# Mutations in a minibinder against a DUF1330 domain-containing protein

The target is a DUF1330 domain-containing protein from Alphaproteobacteria.

Target sequence: MSALFISRVTIKDQAKFQEYLRLSKELASKYGAKLLGSGNTPRALSGSHAPHQLAVVVSFPSMDELDRWHDSEDYQALIPLRQDASDQEITVYQMAN

Starting binder sequence: SPELESLLQQYAETKVEYERYKEIVKAGGDEEAKQTHMNLGSILFLLEMQIADAIKEDAEAAQ

This is the structural model for those sequences.
Amino acid sequence: MSALFISRVTIKDQAKFQEYLRLSKELASKYGAKLLGSGNTPRALSGSHAPHQLAVVVSFPSMDELDRWHDSEDYQALIPLRQDASDQEITVYQMAN
Amino acid sequence: SPELESLLQQYAETKVEYERYKEIVKAGGDEEAKQTHMNLGSILFLLEMQIADAIKEDAEAAQ
């Protein structure tokens, strides 16, 4: 069953954010990740959320693959770049399909 | 494919907005305009990544 990765992003440094995206996409693809889409101009229709600028949506073949990716030494090494580049609120979901 | 066609349309529309905000910032736009320009640049980058994936998928389906 697939897993969904959703990040709500505020960009601090555009060049560093693009580098993070490049490196993290290359790594995540080894775990079967697919970039499903992105969005800007967030608008709450219900509830309240921390302010952010973008959303990035990624799928993984399973929560196990997502966990292996996230816990990998290579991804953990990217976290400092992610934090220099952006503030990200990341939530993952076990999909029912 | 419908997916690739939709992504290319999204890219074209976003590129127009990106270029417009680039000019606003060049003409002395405020921090909100600079932020919007940066966000649009990042969206274009993400769309390029999706387009590359869709092209690869279309080529594989044609084999």

However plausible they seem, all structures and binding effects described here are computed, not measured.

## Contacts along the target helix

The first mutant is L40F+F45L+M49I, and computed binding goes down relative to the starting design, which remains the incumbent. In that design, binder F45 lies against target Q18, L21 and R22, binder M49 meets target K25, and binder L40 grazes target N40. The mutant cannot be placed reliably, so its contacts are unknown. A shorter, β-branched isoleucine may reach the target helix less easily than methionine.

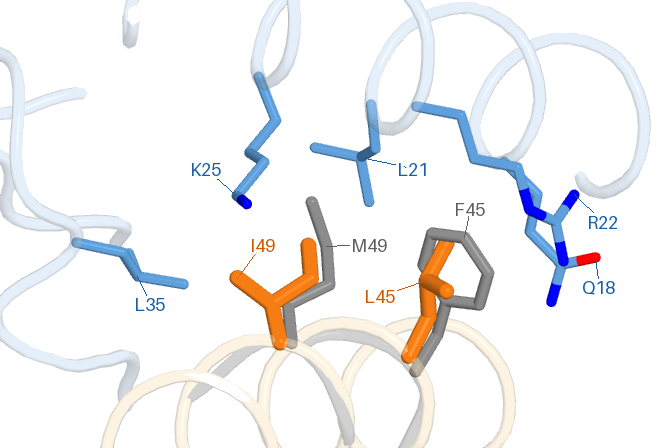
Binder mutations F45L+M49I, with old side chains in gray, new ones in orange, and target Q18, L21, R22, K25 and L35 in blue. The close-ups each come from a single predicted structure, whose polar contacts are dashed; the text goes by what most predictions agree on, which may be fewer bonds.

With F45V+M49F, computed binding goes up, and this mutant becomes the incumbent. Binder V45 keeps target Q18 and L21 but releases R22. Where the methionine met only target K25, binder F49 spreads across target L21, R22, K25 and L35. The ring probably suits this patch of leucines and long basic side chains, and valine may leave it room. The gain comes although binder M38 loses a backbone hydrogen bond to target Q14 and binder I43 leaves target S38.

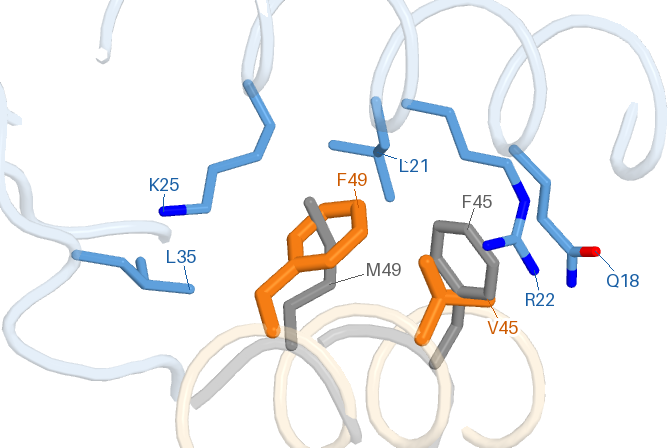
Binder F45V+M49F beside target Q18, L21, R22, K25 and L35.

Q35D+V45E sends computed binding down. Binder Q35 rests against target Q53, which the shorter aspartate only brushes. Binder E45 still meets target Q18 but gives up the contact that valine makes with target L21. A carboxylate is a poor partner for leucine, so lost nonpolar contact is a plausible cause, though either mutation could contribute.

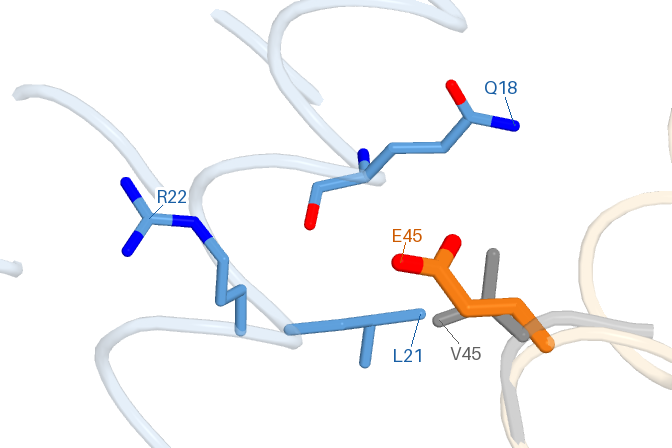
Binder V45E with target Q18, L21 and R22.

For M38F+F49E, computed binding goes down sharply. In the incumbent, binder M38 sits against target I11 and Q14, while binder F49 covers the patch around target L21 and L35. No dependable arrangement emerges for the mutant. Glutamate might seem a match for target R22 and K25, but it cannot supply the ring's nonpolar surface, and a rigid phenylalanine may fit poorly where the flexible methionine lies.

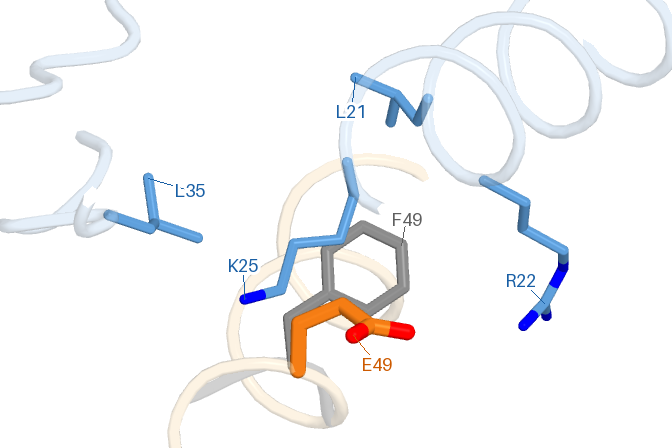
Binder F49E, laid onto the incumbent's pose, with target L21, R22, K25 and L35.

## The target helix and the neighboring strands

N39G+V45N+L46V also brings computed binding far down. Before mutation, binder N39 hydrogen-bonds to target Q53 and touches L54, binder V45 meets target Q18 and L21, and binder L46 nestles among target L21, L35, S38 and V56. The mutant's position on the target is uncertain. Shortening the leucine could leave a gap between target helix and strands, while asparagine adds polarity and glycine both removes a side chain and tends to weaken helices.

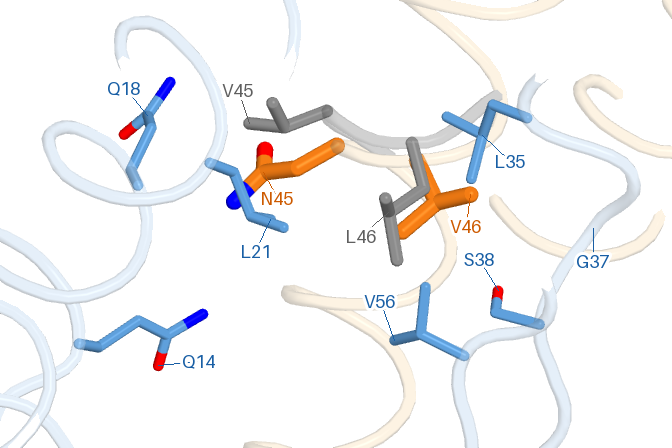
Binder V45N+L46V among target residues including Q18, L21, L35, S38 and V56.

Under Q35L+E48R+F49V+D53S, computed binding drops steeply. The incumbent has binder Q35 against target Q53, binder E48 just reaching target R22, binder F49 on its patch, and binder D53 in a salt bridge with target K25. The mutant yields no trustworthy complex. It shrinks the aromatic side chain, removes acidic groups and adds a positive charge beside a basic stretch of the target, any of which could be costly.

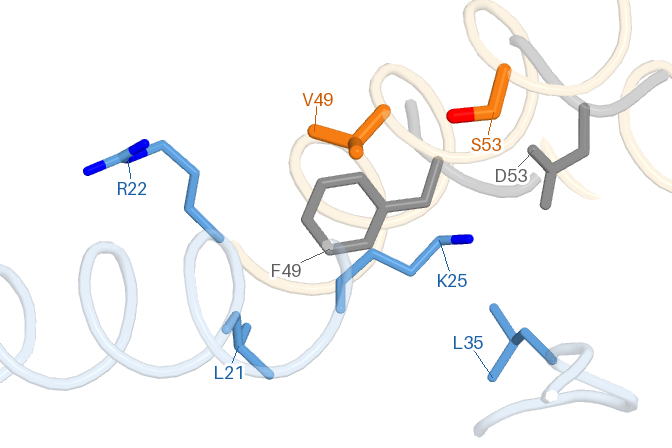
Binder F49V+D53S opposite target L21, R22, K25 and L35.

The mutant L40F+E57K lowers computed binding. Binder E57 forms a salt bridge with K34 on a target strand, whereas the lysine replacing it finds no lasting partner. Binder F40 likewise lacks the leucine's faint contact with target N40. Reversing the charge near a target lysine is a likely penalty, and a new hydrogen bond from binder Q35 to target Q53 does not offset the losses.

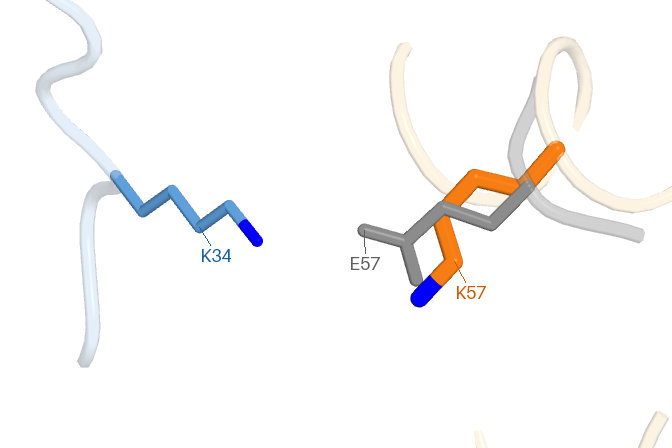
Binder E57K and target K34.

Computed binding goes down with H37L+V45F+E48A+F49M, which restores the starting residues at binder positions 45 and 49. Binder F45 meets the same target residues as valine, Q18 and L21, while binder M49 retains target L21 and K25 but loses R22 and L35. The light contacts of binder H37 with target Q14 and binder E48 with target R22 disappear too. Binder M38 regains its backbone hydrogen bond and binder I43 picks up target G39, but these seem to be worth less than the coverage lost.

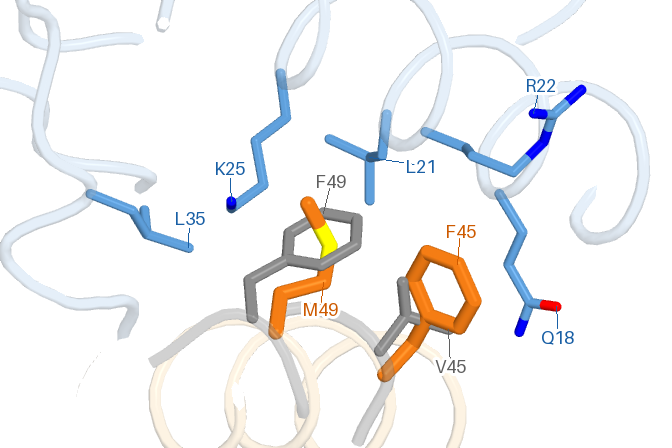
Binder V45F+F49M against target Q18, L21, R22, K25 and L35.

## Around target I11, Q14 and F17

E19L+H37F+S42A takes computed binding up, and all three mutations pass into the new incumbent. Binder F37 settles against target Q14, which the histidine only skimmed. Binder A42 keeps the serine's contact with target F17, and alanine plausibly suits both that nonpolar ring and the binder's own helix. Binder position 19, on the first helix, has no persistent target contact before or after, so any effect there is probably indirect. Meanwhile, binder N39 loses contact with target L54.

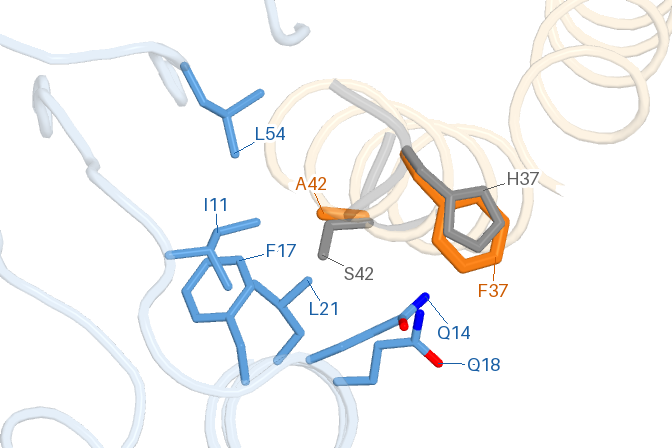
Binder H37F+S42A near target I11, Q14, F17, Q18, L21 and L54.

With Q35M+E48D, computed binding goes down a long way. In the updated incumbent, binder Q35 hydrogen-bonds to the backbone of target I11 and lies against target Q53, and binder E48 forms a salt bridge with target R22. The mutant has no well-defined placement. Methionine lacks the amide for that hydrogen bond, and aspartate keeps the charge but may be too short to reach the arginine.

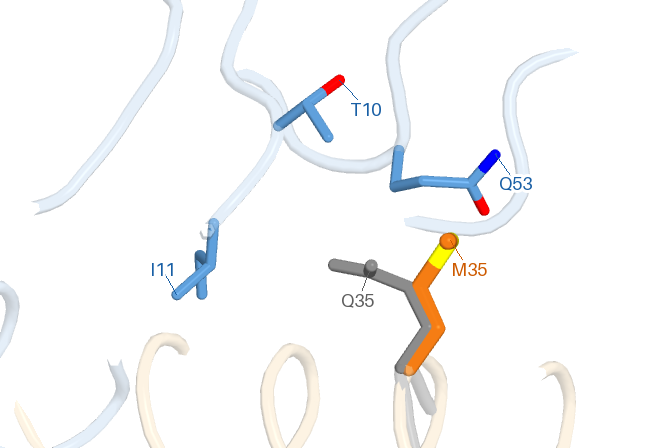
Binder Q35M, laid onto the incumbent's pose, with target T10, I11 and Q53.

F37L+M38Q+Q50M+A54V drives computed binding sharply down. Binder L37 loses target Q14, and binder Q38 trades the methionine's contacts with target I11 and Q14 for a glancing one with Q53. Binder Q50 lies on target L35 and hydrogen-bonds to the backbone of L36, whereas methionine there merely grazes target S38. Binder position 54 stays out of steady contact. The bond from binder Q35 to target I11 also goes, as do the contacts of binder V45 and E48 with target R22, suggesting a general loosening.

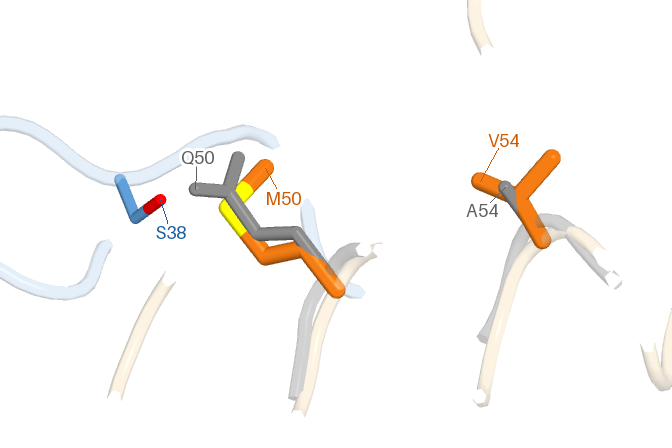
Binder Q50M+A54V near target S38, with the old binder laid onto the new pose.

## The charged and polar margins

Computed binding falls heavily for Q35R+E48R+F49R+E57D. The mutations replace the binder's hydrogen-bonding Q35 and aromatic F49, along with the glutamates that pair with target R22 and K34. The new complex is too uncertain to interpret. Arginines at binder positions 48 and 49 would face target R22 and K25, so repulsion may compound the loss of the ring.

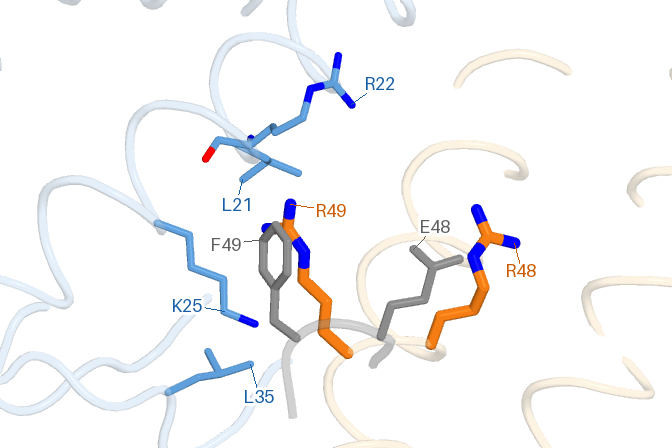
Binder E48R+F49R with target L21, R22, K25 and L35.

For P2A+E5A+T36Q+K56E, computed binding goes up, making this mutant the incumbent. Binder Q36 lightly touches target N40 and T41, where threonine had no regular contact. Binder positions 2, 5 and 56 do not engage the target steadily in either design. The contacts do little to explain the gain, which could reflect helix stability or altered charge distribution.

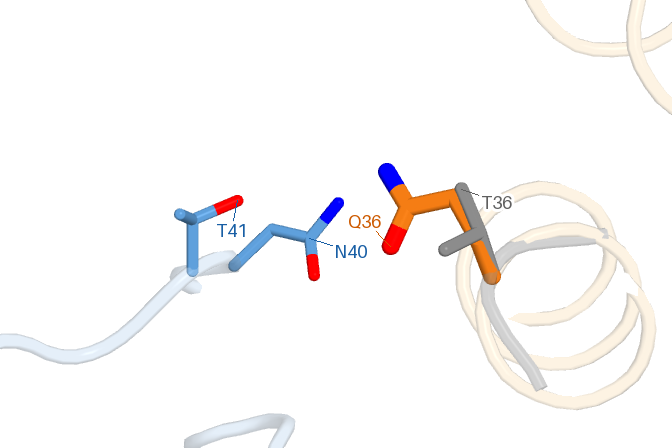
Binder T36Q next to target N40 and T41.

M38N+G41E pushes computed binding far down, and the binder shifts on the target. Binder N38 abandons the methionine's partners, target I11 and Q14, for a backbone hydrogen bond with Q53. Binder G41 only skirted target Q14 and Q18, but the glutamate lies against target I11 and Q14 and hydrogen-bonds to Q14 and Q53. Binder Y18 gains a hydrogen bond to target Q14, yet binder Q35 loses its partners and binder A42 moves from target F17 to Q53. The new polar contacts appear to be a poor exchange for the original fit.

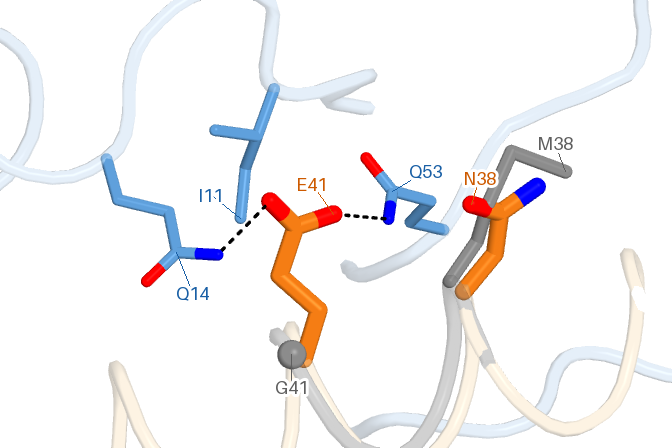
Binder M38N+G41E with target I11, Q14 and Q53, the old binder laid onto the new pose.

## Around target R22 and K25

With V45M+F49Q, computed binding goes down steeply. Binder M45 meets target Q18, L21 and R22, just as valine does in the incumbent. Binder Q49, however, keeps only target K25 and loses L21, R22 and L35. Although the mutations are not tested separately, this points to the loss of the ring as the main cost, since a polar amide offers little to the two leucines.

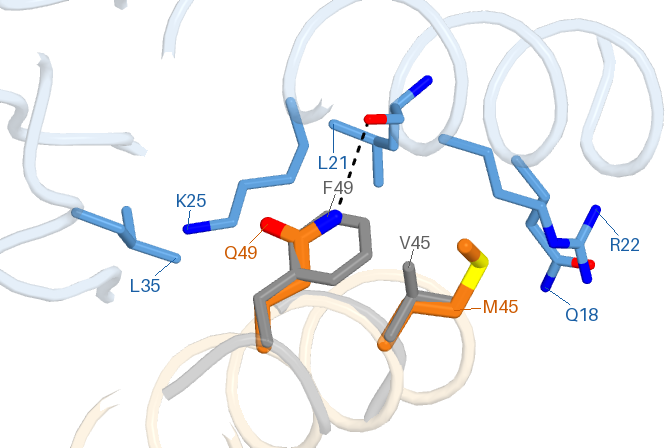
Binder V45M+F49Q alongside target Q18, L21, R22, K25 and L35.

L40F+E48D+D53T brings a large fall in computed binding. In the incumbent, binder E48 and D53 form salt bridges with target R22 and K25, respectively, while binder L40 only just reaches target N40. The mutant cannot be positioned with confidence. Shortening one acid and removing the other may undo both bridges, though a cost from the bulky phenylalanine cannot be excluded.

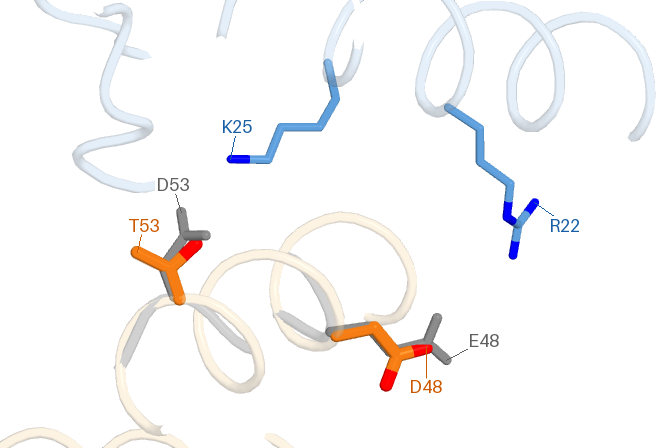
Binder E48D+D53T, laid onto the incumbent's pose, with target R22 and K25.

## The whole interface

The best design overall carries F45V+M49F, E19L+H37F+S42A and P2A+E5A+T36Q+K56E. Its computed binding is far above that of the starting design, and its interface is predicted with confidence.

Final binder sequence: SAELASLLQQYAETKVEYLRYKEIVKAGGDEEAKQQFMNLGAILVLLEFQIADAIEEDAEAAQ

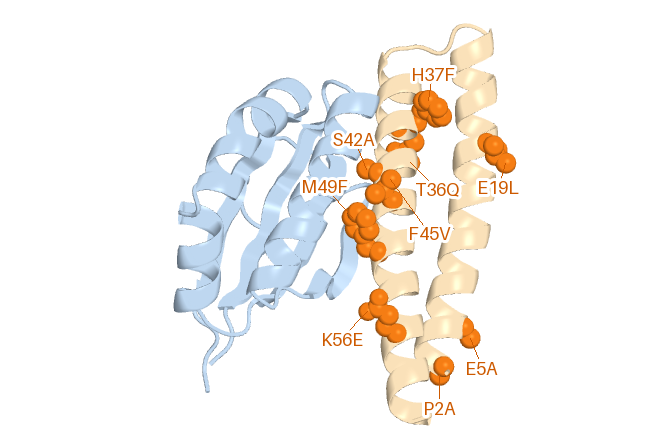
The final complex, with the target in pale blue, the binder in pale orange, and side chains that differ from the start as orange spheres.

The predictions favor a nonpolar stripe along the binder's second helix, although mutations always come in groups and each positional preference is an inference. The best supported is phenylalanine at binder position 49, covering target L21, R22, K25 and L35, with a compact valine beside it at 45. Binder L46 and I43 supply aliphatic contact with the target strands. Farther along, the favored binder residues are a small A42 against target F17, a flexible M38 against target I11 and Q14, and an aromatic F37 against target Q14.

Around this stripe, the predictions favor binder glutamines at 35 and 50, which hydrogen-bond to the target backbone at I11 and L36. They also favor acids facing the target's basic residues: binder E48 for target R22, binder D53 for target K25 and, less consistently paired, binder E57 for target K34. They disfavor mutants that shorten, remove or reverse those acids, replace the ring at binder position 49, put polar side chains at 38 or 45, or carry phenylalanine at 40.